Mutations in a minibinder against D-aminoacyl-tRNA deacylase

The target is D-aminoacyl-tRNA deacylase from Chloroflexota.

Target sequence: MKALIQRVSQASVSVNKDIVGAIDQGLLVFLGISQNDTDKECEKIVRKILNLRVFPGPKGNFCESIIEINGSLLIVSQFTLYGDTSKGTRPGFSKAGDPEKANELYKKSIELFKQTGIKTETGKFGEHMDVNLNNDGPVTLILDTDI

Starting binder sequence: QSLDDLFWELARLFEDAEPSLPRNADGDVEIDSGRDLDDFQRRAADLVLRRVEMMGLEDGDRPTLILPNGRLVHVDVRADPDDPDRLRVRIRAQ

Backbone model:
């Protein structure tokens, strides 16, 4: 399972010009599910994201987690994180999970985030989404449960 | 400048200390917390390692950081086989 994470001052997802999810300060998370992923990978990626220390602290502590700042999450499904361009400019997606499995594990990951009490907003799985964000930093990183 | 942004601090440390940082056979900067380095290389490497350690990474974590200056930083965190109370951190920067 892969996550591309951006620290944001604001982010939103629109479908057909309607906002379906929006946050202020927090993390925008693009989540990609692989064909080999299980609930175990959901649990692992959720824990890693929640513990990630990329926020400045109020007491001169430079590294606080999203929980410590009472921030918000915006979780967006993104199978193209498994794009393979090693064979040319046309990406292959053979390692990405099928849409039904990907939707199940995407929903599971959202449930795990929400169980912690953190404000969790979402995109709409399988839709064309317009994602708007202000990356505050910039701060961008990739987590991968497979390595 | 703000000193409280970890990713900007890392970008600045790589720019300022790069001539002193150890390199692998491919020419990439490679820092290993378990490797013996001379005092000058060790001093430069420790500045980077201390910043990465502030991220709260755990045994088995392998993030790729995309720094504000566009540099890719691959981090590999493992339990130290010789000291279970310590983490061994390997960093490769492109």
């Amino acid at each position: 399972m892969k996550a591309l994470i951006q620290r944001v001052s604001q982010a939103s997802v629109s479908v057909n010009k309607d906002i379906v999810g929006a946050i202020d300060q927090g993390l925008l998370v693009f989540l990609g599910i692989s064909q080999n992923d299980t609930d175990k990978e959901c649990e692992k990626i959720v824990r890693k994201i929640l513990n990630l220390r990329v926020f400045p602290g109020p007491k001169g502590n430079f590294c606080e987690s999203i929980i410590e700042i009472n921030g918000s999450l915006l979780i967006v499904s993104q199978f193209t994180l498994y794009g393979d361009t090693s064979k040319g400019t046309r990406p292959g997606f053979s390692k990405a999970g099928d849409p039904e499995k990907a939707n199940e594990l995407y929903k599971k990951s959202i449930e795990l985030f929400k169980q912690t009490g953190i404000k969790t907003e979402t995109g709409k799985f399988g839709e064309h989404m317009d994602v708007n964000l202000n990356n505050d930093g910039p701060v961008t990183l990739i987590l991968d449960t497979d390595i | 400048q703000s000193l409280d942004d970890l990713f900007w601090e890392l970008a600045r440390l790589f720019e300022d200390a790069e001539p002193s940082l150890p390199r692998n056979a491919d020419g990439d900067v490679e820092i290993d917390s378990g490797r013996d380095l001379d005092d000058f290389q060790r001093r430069a490497a420790d500045l980077v390692l201390r910043r990465v350690e502030m991220m709260g990474l755990e045994d088995g974590d392998r993030p790729t950081l995309i720094l504000p200056n566009g540099r890719l930083v691959h981090v590999d965190v493992r339990a130290d086989p010789d000291d279970p109370d310590r983490l061994r951190v390997r960093i490769r920067a492109q």

Every structure and binding outcome described here comes from computation, and none has been measured in an experiment.

1. The first variant carries D61Q, which exchanges an aspartate in a binder loop for a longer, uncharged amide. The starting design has no reliable placement on the target, so no partner can be assigned to D61. The mutation is expected to reduce affinity. The variant is also without a dependable pose, and although the lost negative charge may matter, there are no contacts to confirm it. The starting design remains the current lead.

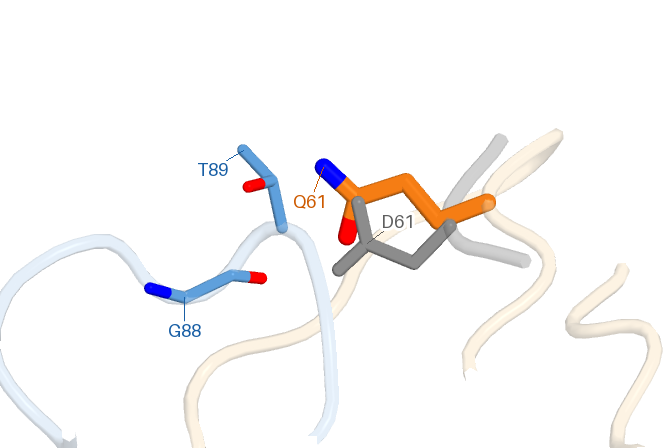
D61Q near target G88 and T89, with the old binder overlaid on the new pose, the old side chain in gray, the new one in orange and target residues in blue. Dashes in these pictures mark polar contacts in a single prediction; the text goes by what most predictions agree on, which may be fewer bonds.

2. G56E puts a charged side chain on a loop glycine of the binder, whose contacts in the current lead are unknown. This variant is predicted to bind more weakly and is set aside. Its position on the target stays uncertain. Glycine can adopt backbone angles that are costly for other residues, so one possible explanation is that glutamate strains the loop.

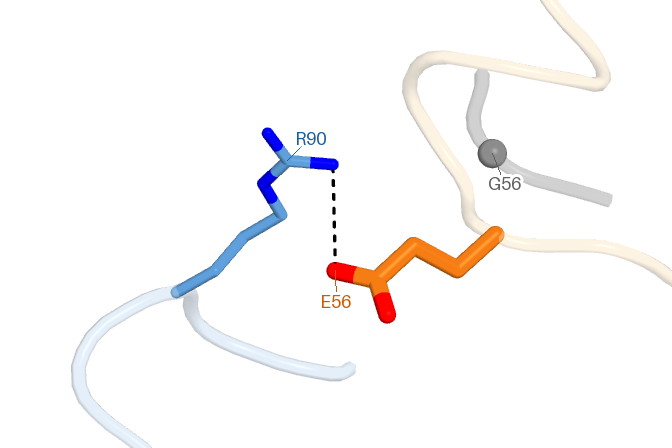
G56E near target R90, with the old binder overlaid on the new pose.

3. In the binder's second strand, I66T replaces an isoleucine that has no established partner. The predicted result is worse binding, and the mutation is dropped. No trustworthy complex emerges. Threonine keeps the branched shape that suits a strand, but it is smaller and more polar, which suggests that the position benefits from nonpolar bulk.

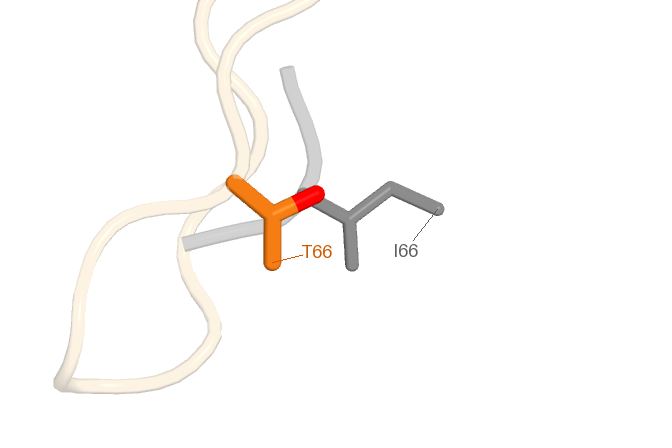
I66T with the old binder overlaid on the new pose and no target residue near enough to draw.

4. P63A removes a proline ring from the loop just ahead of that strand. With the current lead's pose unresolved, nothing can be said of what P63 touches. Alanine here is expected to reduce affinity, so proline stays. The variant's pose is unresolved too. Proline restricts the backbone, and its removal may leave the approach to the strand less well organized.

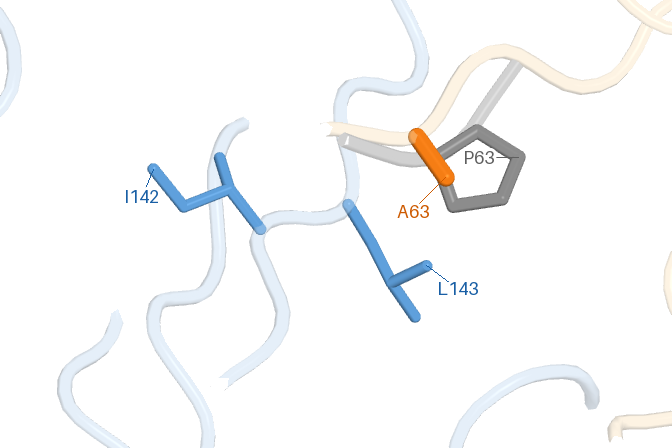
P63A beside target I142 and L143.

5. The mutation M54F trades a flexible methionine in the binder's second helix, again without known contacts, for an aromatic ring. Weaker binding is predicted, and the current lead is unchanged. F54 cannot be placed against the target with any certainty. Both residues are hydrophobic, so the difference may lie in shape, since methionine can bend into spaces that a rigid ring cannot.

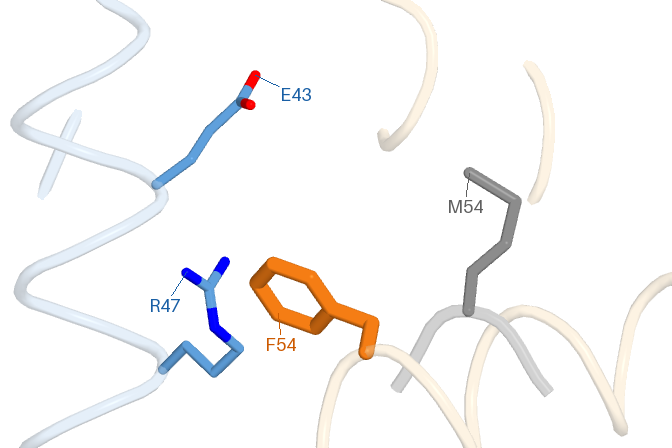
M54F near target E43 and R47, with the old binder overlaid on the new pose.

6. R62I substitutes a branched hydrocarbon for a loop arginine of the binder, which so far has no assignable partner. The variant is predicted to bind worse and is not kept. It yields no reliable pose. The mutation takes away a positive charge, a long reach and the side chain's hydrogen-bond donors, and the comparison cannot tell which of these matters.

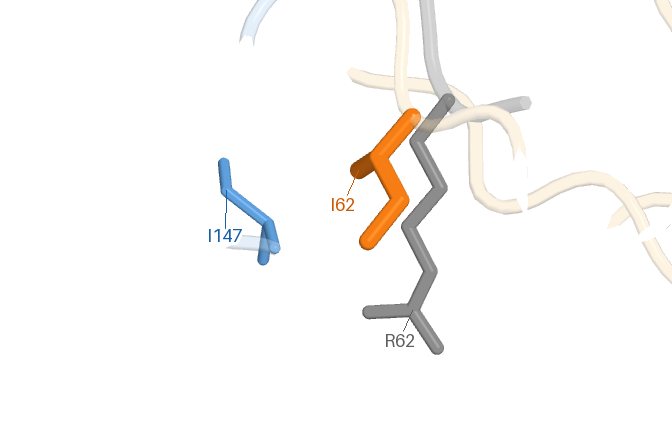
R62I beside target I147.

7. With L6E, a leucine in the binder's first helix becomes an acid. What L6 touches on the target, if anything, is undetermined. The change is expected to reduce affinity and is discarded. The binder still lacks a well-defined site. Leucines often hold a helix against the rest of a fold, and a charge could disturb such packing, though this is conjecture.

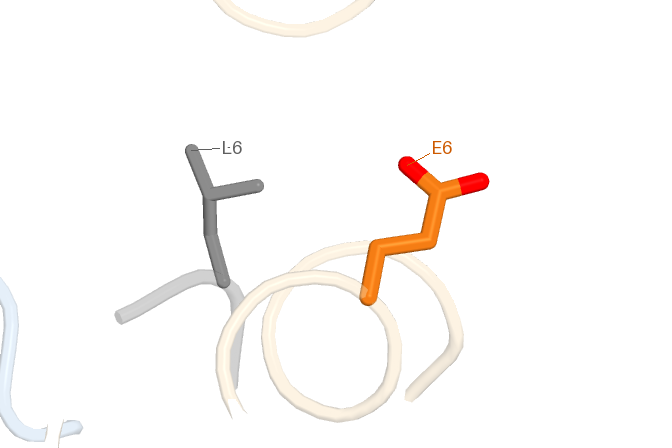
L6E with the old binder overlaid on the new pose and no target residue within drawing range.

8. P63W returns to the binder's loop proline, whose partners remain unknown, and installs the largest aromatic side chain. This variant is predicted to bind more weakly than the current lead, which is retained. Its placement is uncertain as well. Because small alanine and bulky tryptophan are both disfavored, loss of the proline's backbone constraint is a simpler explanation than side-chain size.

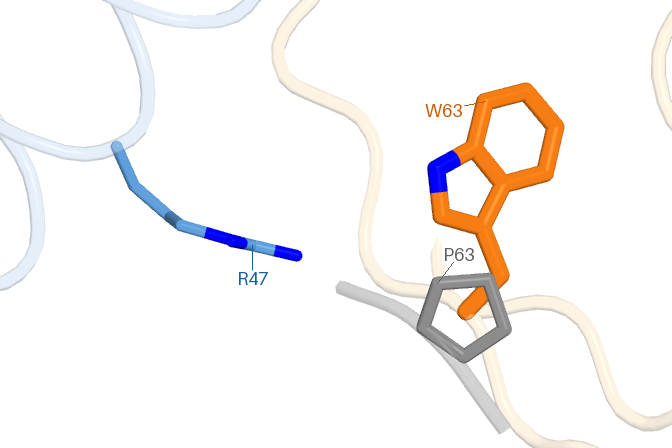
P63W near target R47, with the old binder overlaid on the new pose.

9. Q41A shortens a glutamine in the binder's second helix to a methyl group. No contacts can be assigned to Q41. The mutation is expected to enhance affinity, and the variant becomes the current lead. The binder now has a credible pose, yet A41 makes no persistent contact with the target, so direct contacts do not explain the gain. Alanine strongly favors helices and may help by steadying the binder's own structure.

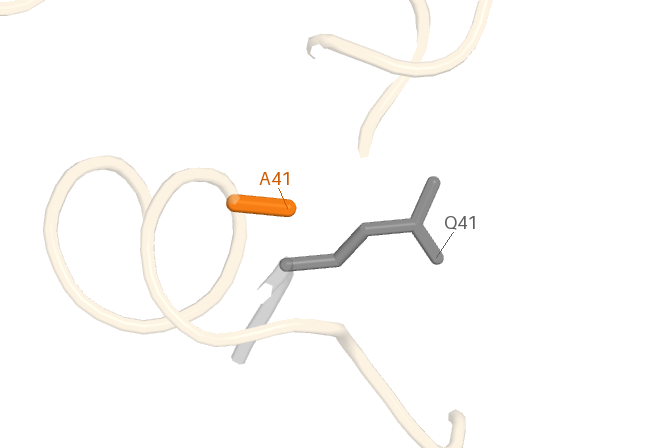
Q41A with the old binder overlaid on the new pose and no target residue close enough to show.

10. Built on the Q41A design, E58Q neutralizes a loop glutamate that only grazes target R47. The variant is predicted to bind much more weakly, and E58 is retained. The model no longer places the binder reliably. Glutamine is nearly the same size as glutamate, which points to charge as the cause. Attraction to R47 and other basic target residues may contribute, but so light a contact does not by itself account for so large a loss.

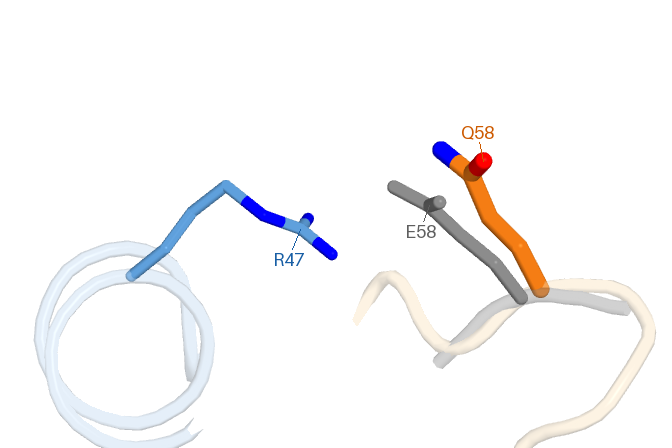
E58Q near target R47, with the variant overlaid on the earlier design's pose.

11. G56E is now tested in the Q41A background, where the binder's G56 lies in marginal contact with target R53. The mutation is expected to reduce affinity sharply and is not carried forward. The defined pose is lost. An acid beside an arginine might seem a natural match, but glutamate is disfavored here in both backgrounds. The likely inference is that the loop needs glycine's backbone freedom or has little room for a side chain.

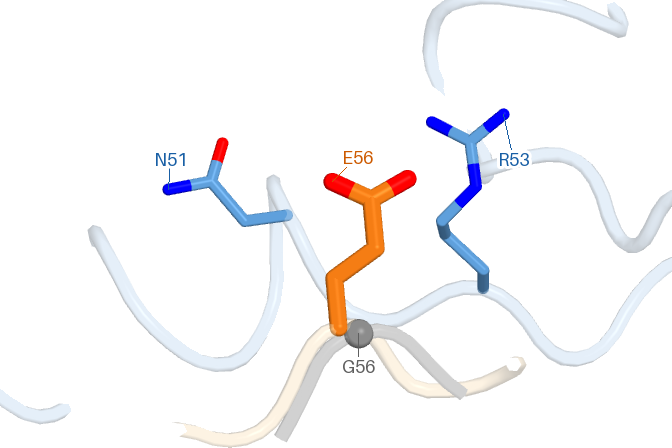
G56E near target N51 and R53, with the variant overlaid on the earlier design's pose.

12. D76T changes an aspartate in the binder's third strand that has no lasting contact with the target. Tighter binding is predicted, and the current lead now carries both Q41A and D76T. T76 makes no lasting contact either, so the benefit appears indirect. Threonine is much better suited to strands than aspartate and may firm up the binder's sheet.

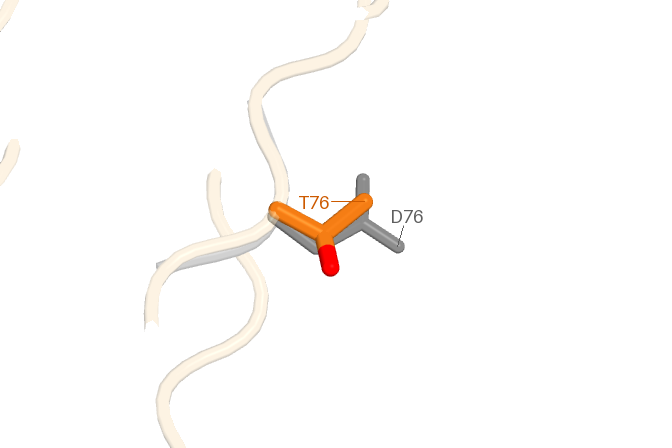
D76T, with no target residue near enough to draw.

13. In the binder's second helix, R51M replaces an arginine with an uncharged side chain that is also long and flexible. R51 has no consistent target partner. This variant is predicted to bind far more tightly, and it takes over as the current lead. M51 likewise forms no consistent contact, but elsewhere the binder's R62 gains a hydrogen bond to the backbone of target I147. Methionine may improve packing within the binder, or removing a positive charge may ease the approach to a site bearing R7, K48 and R53. Neither explanation is isolated by this variant.

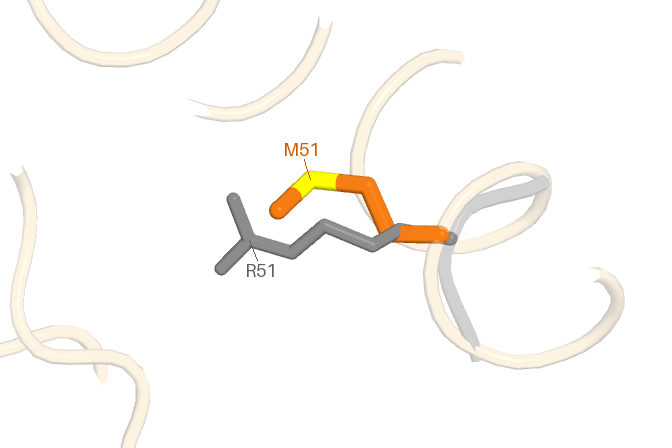
R51M, with no target residue within drawing range.

14. D4F places an aromatic ring in the binder's first helix, where D4 forms a salt bridge with target R7. The variant is predicted to bind far worse, and the current lead stands. F4 rests against target G137, but the salt bridge is gone. The phenyl ring can neither balance the arginine's charge nor accept a conventional hydrogen bond, and the new packing seems a poor return for that loss.

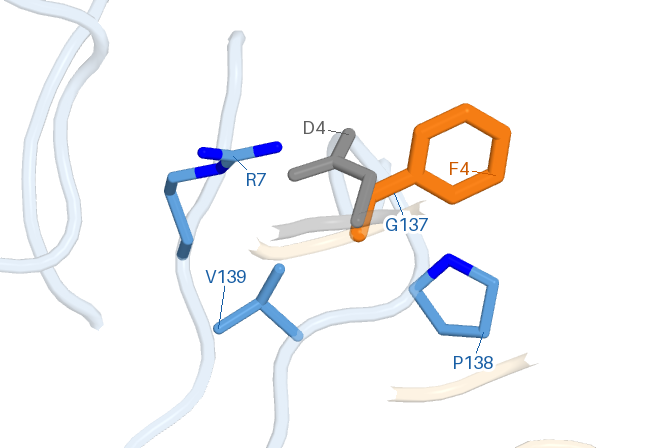
D4F among target R7, G137, P138 and V139.

15. D4Q replaces the same aspartate, the partner of target R7, with a neutral amide. Predicted affinity is essentially unchanged, so the current lead keeps D4. Q4 hydrogen-bonds to R7 and lies against target G137, while the binder's L3 picks up a contact with target V139. Set beside phenylalanine, this suggests that a full charge is dispensable when a polar link to R7 survives, perhaps with help from the added packing.

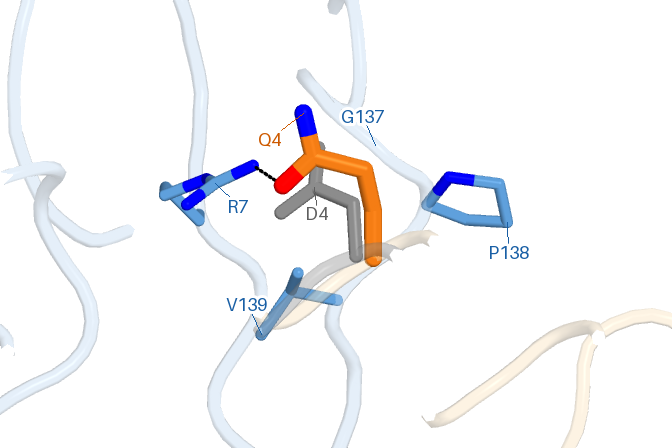
D4Q among target R7, G137, P138 and V139.

16. D4E lengthens the binder's acid by one methylene group at the site of its salt bridge with target R7. The variant is predicted to bind about as well as the current lead and does not displace it. E4 preserves the salt bridge and also reaches target G137. All three substitutions touch G137, so that contact cannot distinguish them. The two that are tolerated share with aspartate an oxygen that engages R7.

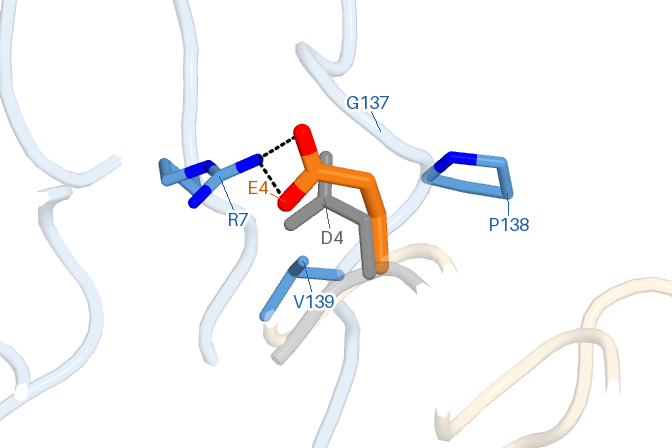
D4E among target R7, G137, P138 and V139.

The best design overall is variant 13, which combines Q41A, D76T and R51M. It is predicted to bind far better than the starting design, and its interface is modelled with confidence.

Final binder sequence: QSLDDLFWELARLFEDAEPSLPRNADGDVEIDSGRDLDDFARRAADLVLRMVEMMGLEDGDRPTLILPNGRLVHVTVRADPDDPDRLRVRIRAQ

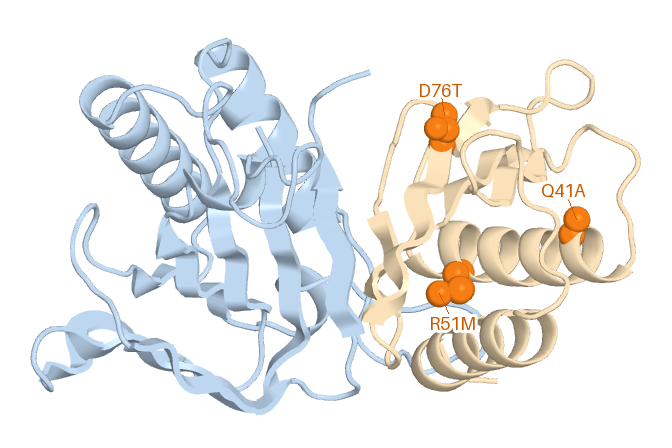
The whole final complex, with the target in pale blue, the binder in pale orange and the side chains that differ from the start as orange spheres.

For this target, the predictions favor a binder that pairs a strand with the target strand containing T140 and I142. In the final model, binder T64 forms a backbone hydrogen bond with I142 and packs against it, while I66 forms one with T140 and covers both T140 and I142. Branched, strand-forming side chains suit these positions, with isoleucine preferred to threonine at 66. Just beyond them, binder P68 rests on target P138.

Nonpolar side chains from the two helices extend the modelled interface. Binder L3 meets target V54 and C63, F7 meets V139, and M54 meets N61 and C63. Binder M55 lies against target L52 and V54 and makes a backbone hydrogen bond with R53. Of these binder positions only 54 is tested, and there flexible methionine is favored over phenylalanine.

Around this packing, the predictions favor polar partners. Binder position 4 needs a side chain that can bond to target R7, with aspartate, glutamate and glutamine performing about equally. Binder D61 forms a salt bridge with target K48, and R62 packs against I147 and hydrogen-bonds to its backbone. These contacts fit the predicted losses from D61Q and R62I, although those variants, like I66T and M54F, come from a background without a reliable pose and are weaker evidence.

The changes to avoid, by these predictions, are phenylalanine at binder position 4, glutamate at 6 or 56, neutralizing E58 and replacing P63. The favored additions are alanine at 41, methionine at 51 and threonine at 76. None of these three holds a steady contact with the target, which suggests that the predicted gains come from supporting and presenting the interface residues the binder already has.